The target is a cupin domain-containing protein from Clostridia, and the sequence used here may be a single domain of it.

Target sequence: MELKTRFSTDTAHKAHQDTILASDVLPAGMKAPFDHAWGYLDAPGEMEYHKHNKEEVYFFFQGDGFVRIDGEEIPVTVGDVVRIPPDAMHTVVNRKHQKLLWAALWWPVTE

The starting design is a minibinder of 75 residues.

Starting sequence: GRKFKSPEALRRARERAEKRRDELRNALVPLRELRRLEEAEGSEEARLMVQFFTVVIQITEEKLAADEEFLRVNQ

Modelled complex:
Amino acid sequence: MELKTRFSTDTAHKAHQDTILASDVLPAGMKAPFDHAWGYLDAPGEMEYHKHNKEEVYFFFQGDGFVRIDGEEIPVTVGDVVRIPPDAMHTVVNRKHQKLLWAALWWPVTE
Amino acid sequence: GRKFKSPEALRRARERAEKRRDELRNALVPLRELRRLEEAEGSEEARLMVQFFTVVIQITEEKLAADEEFLRVNQ
Repeated sequence: MELKTRFSTDTAHKAHQDTILASDVLPAGMKAPFDHAWGYLDAPGEMEYHKHNKEEVYFFFQGDGFVRIDGEEIPVTVGDVVRIPPDAMHTVVNRKHQKLLWAALWWPVTE
Repeated sequence: GRKFKSPEALRRARERAEKRRDELRNALVPLRELRRLEEAEGSEEARLMVQFFTVVIQITEEKLAADEEFLRVNQ
């Protein structure tokens, strides 16, 4: 039986040096050839600023905020999709006392 | 010309591609079903999930096509 799920703080955990809440996007037990996670901030703050040698895309589901990529801030809102280049420093910034929710999808760079 | 140093190198490359092809085919089934379920729901939240699954499926299909072409050419 296939189960459809949504983000819930009940099943979320702290991630990125405790700067955000995160949880799996895909239902439990699914195997996939990529990595995925929900990311969530409910107050002013920002995710740990970091980089990796991966392709990555963010999909914004709720709220308003910014993605910072190599120092440039890009405003984001519901429905926006942002590509994160491999090895670019990046983070998500919330500047409001409101929910900001996104889904991340990342995978190895093509050889 | 061929880029493989030996028949063994070609065989190993083919084995990796076959394994990845099978994994990608298996992954597409539940991904397509999840997208279909979200399409049927039709809510705004579901529409955003359709967008997410569409990108995921496209990436998976592109990787699969590359492995299939490699195997077709390097029989």

The site is a patch of β-strands bordered by loops. The target's strands contribute residues such as Trp38, Phe59, Phe61, Ala103 and Trp107, while its loops supply Lys4 and Arg6, a stretch from Val25 to Phe34, and a tail ending in Glu111. The binder meets this surface with two helices, the first lying along the loops and the second reaching across the strands.

All structures and effects on binding described here are a model's predictions, not measurements.

## Variant 1: E38F and I59M

The variant carrying E38F and I59M is predicted to lose much of its affinity for the target. In the starting design, the binder's Glu38, on the first helix, forms salt bridges with target Lys4 and Arg6, while its Ile59, on the second, rests against target Trp107. The variant cannot be placed reliably on the target, and the loss cannot be assigned to either change alone. The starting design remains the current lead.

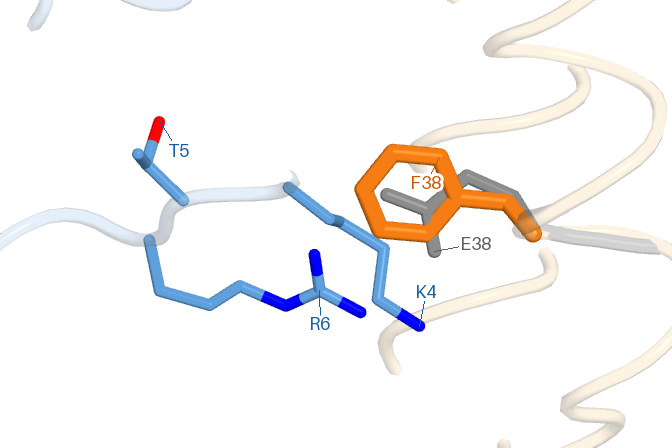
E38F, with the variant laid onto the earlier pose near target Lys4, Thr5 and Arg6; in all close-ups the old side chain is gray, the new one orange and the target's residues blue. Dashes in these pictures mark polar contacts in a single prediction; the discussion ignores those that don't recur across predictions.

## Variant 2: A46V

When A46V is introduced, predicted binding declines sharply. The binder's Ala46, on the second helix, only grazes target Arg6, and with valine no dependable arrangement of the complex emerges. So faint a contact does not explain the loss. Valine is larger and less suited to a helix, so it may disturb the binder's own packing. Alanine stays.

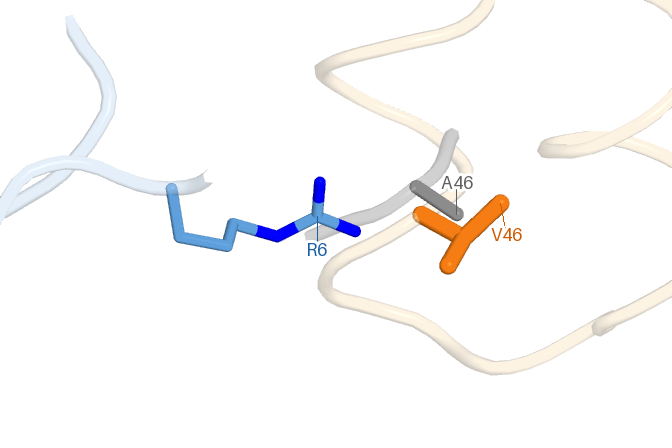
A46V beside target Arg6.

## Variant 3: F52H

According to the prediction, the F52H variant binds far worse than the current lead. The binder's Phe52 projects from the second helix into a hydrophobic hollow lined by target Val25, Phe59 and Ala103. With histidine, the binder's position becomes uncertain. Histidine keeps a flat ring, but it is smaller and polar, and probably suits these oily surroundings poorly. The change is dropped.

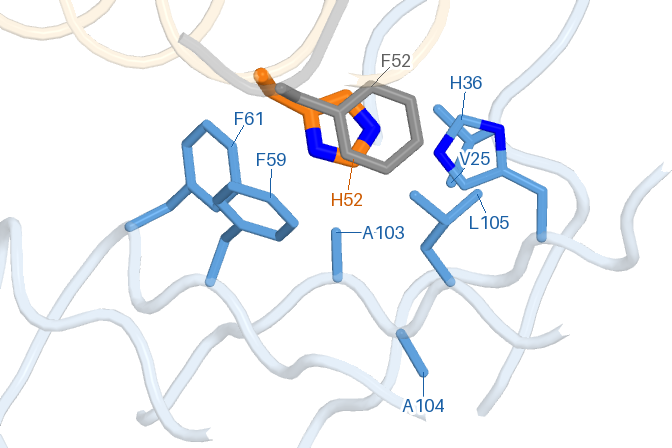
F52H among target Val25, Phe59, Phe61, Ala103 and Leu105.

## Variant 4: L24Y

Swap in L24Y and the model gives a stronger binder. On the binder's first helix, both the old leucine and the new tyrosine lie against target Pro33. The partner is unchanged, but aromatic rings stack well on proline, and the broader face of tyrosine plausibly makes the better fit. This variant becomes the current lead.

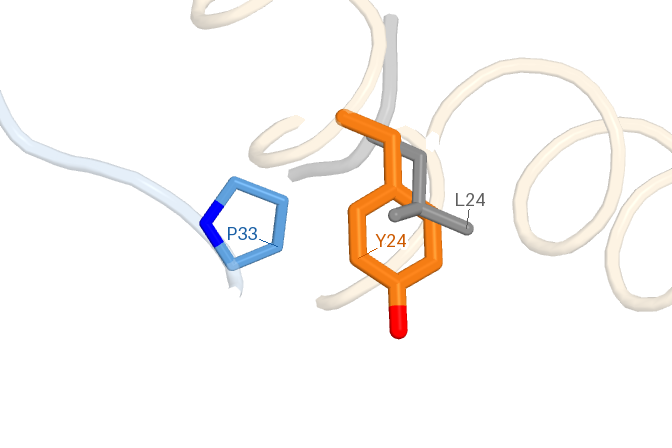
L24Y next to target Pro33.

## Variant 5: E38W

After E38W, the binder likely binds about as before. In the current lead, its Glu38 pairs with target Arg6. Tryptophan gives up that salt bridge and lies against target Lys4 and Arg6 instead. A large indole ring can cover such long, positively charged side chains, which may make up for the lost pairing. With no clear gain, glutamate is retained.

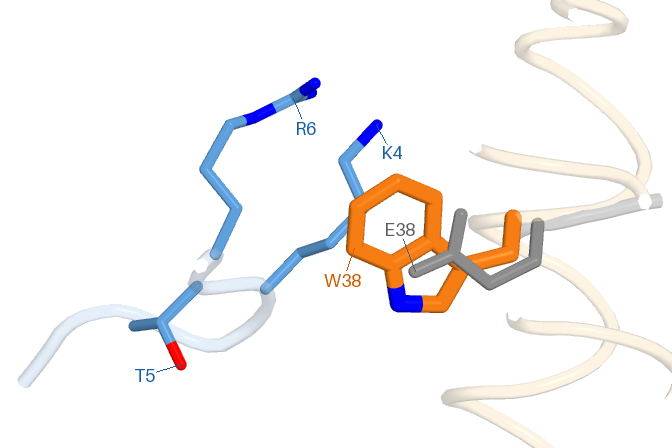
E38W near target Lys4, Thr5 and Arg6.

## Variant 6: E38Q

E38Q is expected to leave binding essentially as it is. Glutamine has the shape of glutamate without the charge, and it makes no lasting contact with the target. The binder's Glu41 also loses its salt bridge to target Arg6, and its Leu34 and Glu45 lose some packing, while its Phe52 picks up target Leu26. The salt bridge from binder position 38 thus appears dispensable. The lead is unchanged.

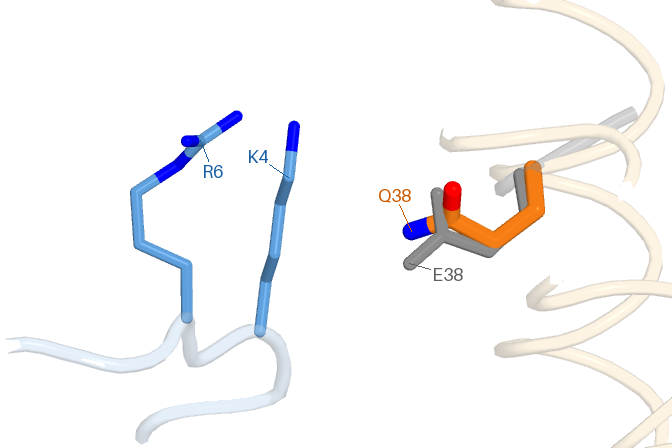
E38Q near target Lys4 and Arg6.

## Variant 7: E41K, M49W and Q51F

The variant combining E41K, M49W and Q51F is predicted to lose a great deal of affinity. In the lead, binder Glu41 pairs with target Lys4 and Arg6, binder Met49 lies against target Trp38 and Phe61, and binder Gln51 skims target Phe59, Gly79 and Val81. The model finds no convincing placement for the variant. Lysine may be repelled by the basic loop, and the new rings may crowd the strands, but these effects cannot be separated. None of the changes is kept.

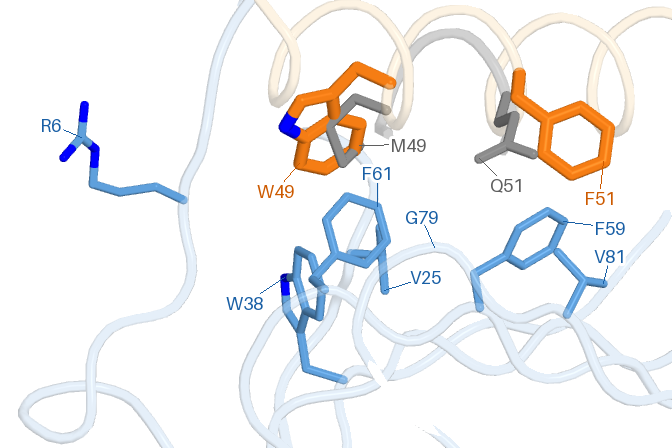
M49W and Q51F with target Arg6, Trp38, Phe59, Phe61, Gly79 and Val81.

## Variant 8: A27W and A46W

When A27W and A46W are introduced together, computed binding falls steeply. The binder's Ala27 only brushes target Lys31, as its Ala46 does target Arg6, and with both tryptophans the complex is poorly defined. A light contact need not mean there is room for a large side chain. The result echoes A46V, although either change could be responsible here. Both alanines remain.

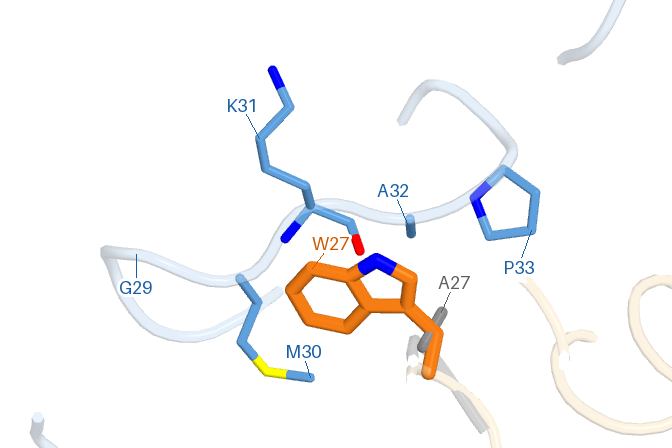
A27W beside the target loop from Gly29 to Pro33.

## Variant 9: F52I

The prediction has the F52I variant binding far worse than the current lead. Isoleucine still touches target Phe59 but no longer reaches target Val25 or Ala103. Elsewhere, binder Glu45 gains contact with target Phe61, and binder Leu34 leaves target Lys4. Taken with F52H, this suggests that neither a ring nor hydrophobicity is enough alone: the hollow seems to need a side chain both large and nonpolar. Phenylalanine is kept.

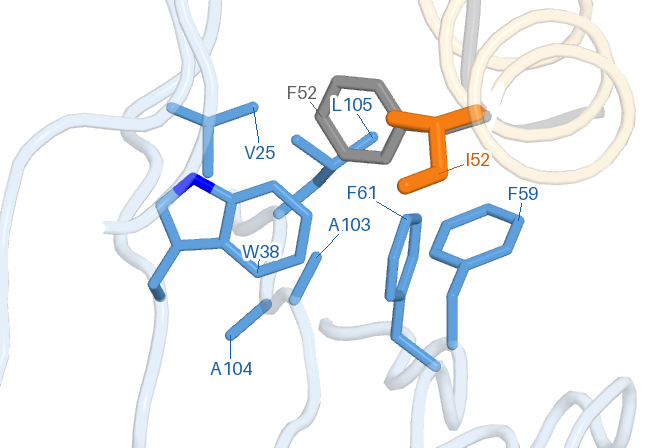
F52I among target Val25, Phe59, Phe61, Ala103 and Leu105.

## Variant 10: L37V and E41F

Swap in L37V and E41F, and the result is a weaker binder in the model. The binder's Leu37 has only a marginal contact with target Lys4, which the shorter valine does not maintain. Phenylalanine at binder position 41 leans on target Lys4 but forfeits the glutamate's salt bridges to that residue and target Arg6. Lost charge pairing is a plausible cause, though the valine may contribute. Neither change goes forward.

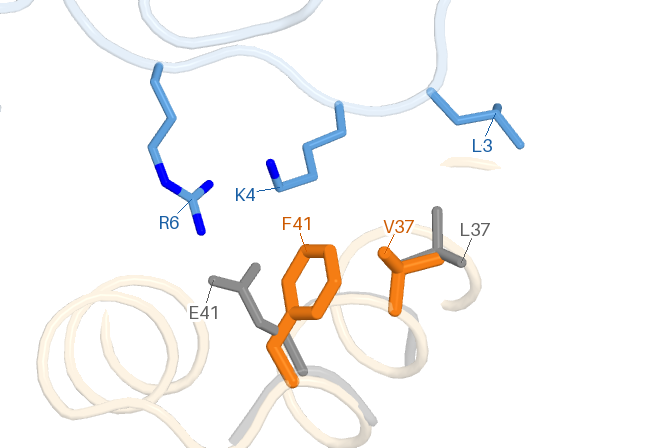
L37V and E41F near target Leu3, Lys4 and Arg6.

## Variant 11: E38I

After E38I, the binder likely binds much more loosely. Its Glu38 salt bridge to target Arg6 is gone, and the model cannot settle on how the two proteins meet. Loss of charge is an insufficient explanation, since tryptophan and glutamine are tolerated here. Isoleucine branches close to the backbone and may fit this part of the helix badly. The lead stands.

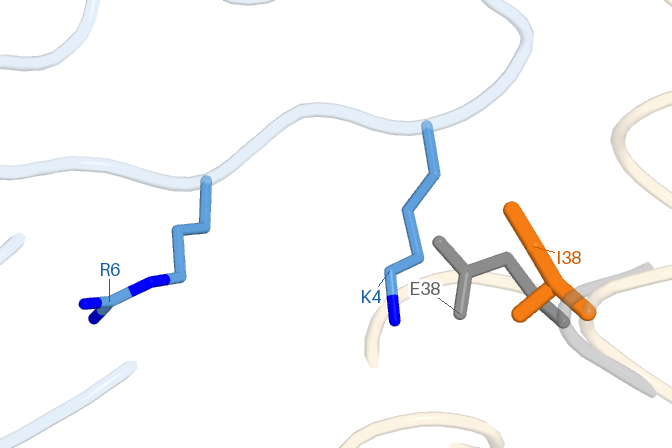
E38I near target Lys4 and Arg6.

## Variant 12: M49F

M49F is expected to improve binding. Phenylalanine preserves the methionine's contacts with target Trp38 and Phe61 and also reaches target Arg6. A rigid ring probably fits well between these aromatic neighbours and the arginine. The gain comes even though binder Leu34 loses its packing against target Pro27, and binder Glu45 its packing against target Arg6. This variant, carrying L24Y and M49F, is now the current lead.

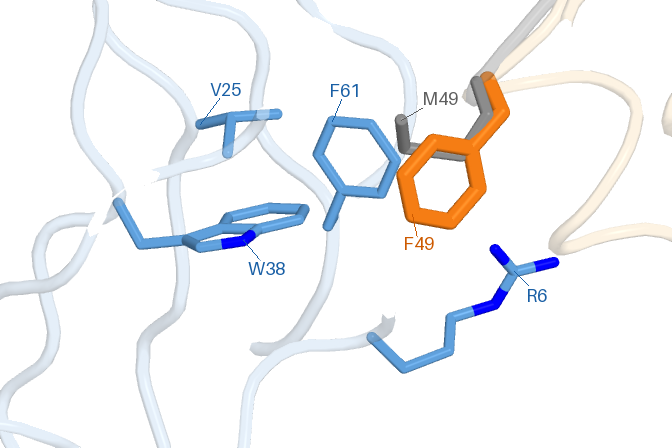
M49F with target Arg6, Val25, Trp38 and Phe61.

## Variant 13: F53Y and K63R

The variant with F53Y and K63R is predicted to gain affinity. Tyrosine at binder position 53 lies against target Leu26, just as phenylalanine does. Arginine at binder position 63 keeps the lysine's contact with target Pro33 and adds a hydrogen bond to the backbone of target Pro108, while binder Glu45 again packs against target Arg6. The new bond, a natural one for arginine's guanidinium group, may help, but neither change is tested alone. Both join the lead.

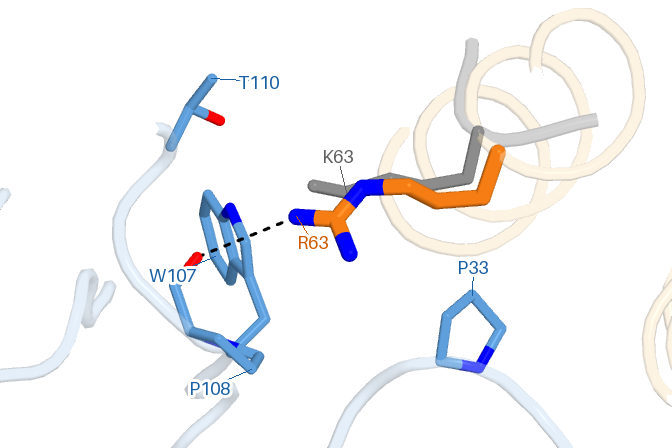
K63R with target Pro33, Trp107, Pro108 and Thr110.

## Variant 14: Q51R

When Q51R is introduced into the current lead, modelled binding declines. The binder's Gln51 now rests on target Phe59. Arginine leaves that ring, contacts target Val81 and donates a hydrogen bond to the backbone of target Gly79. In this setting, the new interactions apparently do not repay the lost packing. The lead keeps its glutamine.

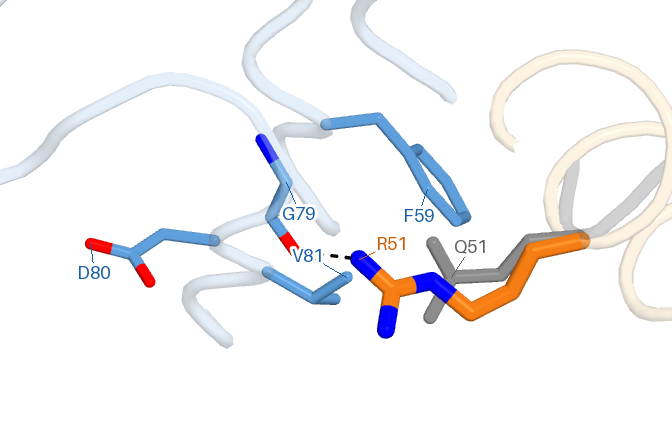
Q51R near target Phe59, Gly79, Asp80 and Val81.

## Variant 15: E45L, Q51R and T60S

According to the prediction, the variant with E45L, Q51R and T60S binds better than the current lead. Leucine at binder position 45 gives up a salt bridge to target Arg6 but still lies against it. The binder's Arg51 now keeps contact with target Phe59 while bonding to the backbone of target Gly79. At binder position 60, threonine packs against target Pro33, whereas serine merely grazes target Phe34.

Contacts shift along the first helix too. Binder Arg16 and Arg20 form salt bridges with target Glu111, and binder Glu23 moves from target Lys31 to Pro33, while binder Tyr24 and Leu31 lose target Ala32 and Leu26, respectively. Since Q51R alone is unfavorable, the gain seems to depend on one or both accompanying changes, perhaps through a reseating of the binder. All three enter the lead.

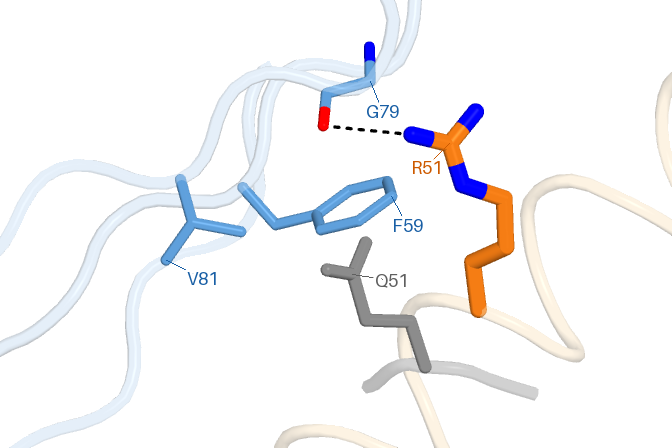
Q51R with target Phe59, Gly79 and Val81.

## Variant 16: E38R

Swap in E38R and the binder ends up weaker by prediction. In this lead, its Glu38 pairs with target Lys4 and Arg6. Arginine packs against target Lys4 and bonds to the backbone of target Thr5, but it puts a positive charge beside the lysine's own. Binder Glu41 loses its salt bridge to target Arg6, although it gains packing on target Lys4 and binder Arg2 pairs with target Glu111. Repulsion probably explains why reversing the charge costs more than neutralizing it with glutamine. Glutamate stays.

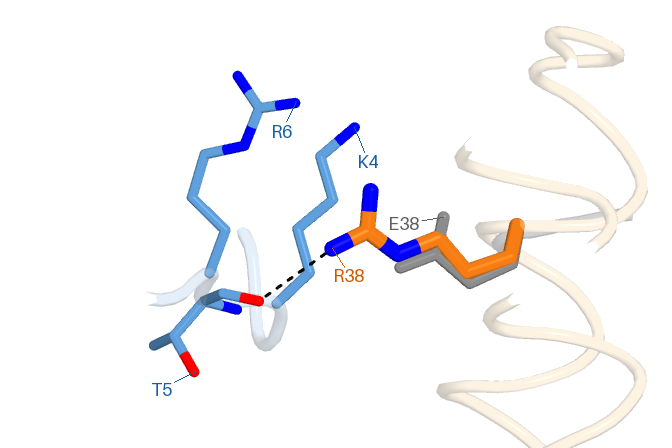
E38R near target Lys4, Thr5 and Arg6.

## Variant 17: R2Q

After R2Q, the binder likely binds much as before. Its Arg2, in a loop at the start of the chain, has only a glancing contact with target Glu111, and glutamine makes no persistent contact. The position appears peripheral, and the lead is unchanged.

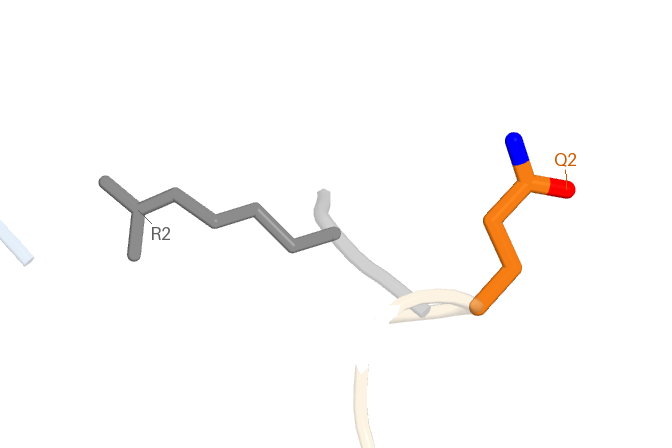
R2Q, with the earlier binder laid onto the new pose and no target residue close enough to be drawn.

## The final design

The best design is variant 15, which carries L24Y, E45L, M49F, Q51R, F53Y, T60S and K63R. It is predicted to bind far better than the starting design, and its interface is modelled with confidence.

Final sequence: GRKFKSPEALRRARERAEKRRDEYRNALVPLRELRRLEEAEGSELARLFVRFYTVVIQISEERLAADEEFLRVNQ

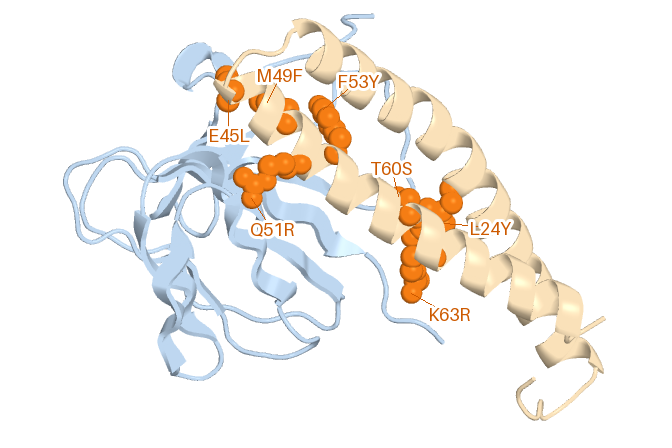
The whole final complex, with the target pale blue, the binder pale orange and the side chains that differ from the start shown as orange spheres.

## What this target wants

The predictions favor a nonpolar core on the binder's second helix, built around phenylalanines at positions 49 and 52. Binder Phe49 spans target Arg6, Trp38 and Phe61, while binder Phe52 fills the hollow formed by target Val25, Phe59, Phe61 and Ala103, where smaller or more polar side chains fare badly. The binder's Leu48, Val56 and Ile59 extend this core in the model. On the first helix, tyrosine is preferred to leucine at position 24, against target Pro33, and the binder's Pro30, Leu31 and Leu34 cover target Met30.

Around the core, the modelled interface matches charges and backbone groups. Binder Glu38 and Glu41 face target Lys4 and Arg6, binder Arg16 and Arg20 meet target Glu111, and binder Arg63 bonds to target Pro108 and Thr110. Binder position 38 also accepts glutamine or tryptophan, and arginine at position 51 is favored only in the company of E45L and T60S.

The predictions argue against isoleucine or arginine at binder position 38 and against enlarging its Ala46. More tentatively, because these changes come only in combinations, they discourage replacing the binder's Glu41 or putting a bulky residue in place of its Ala27.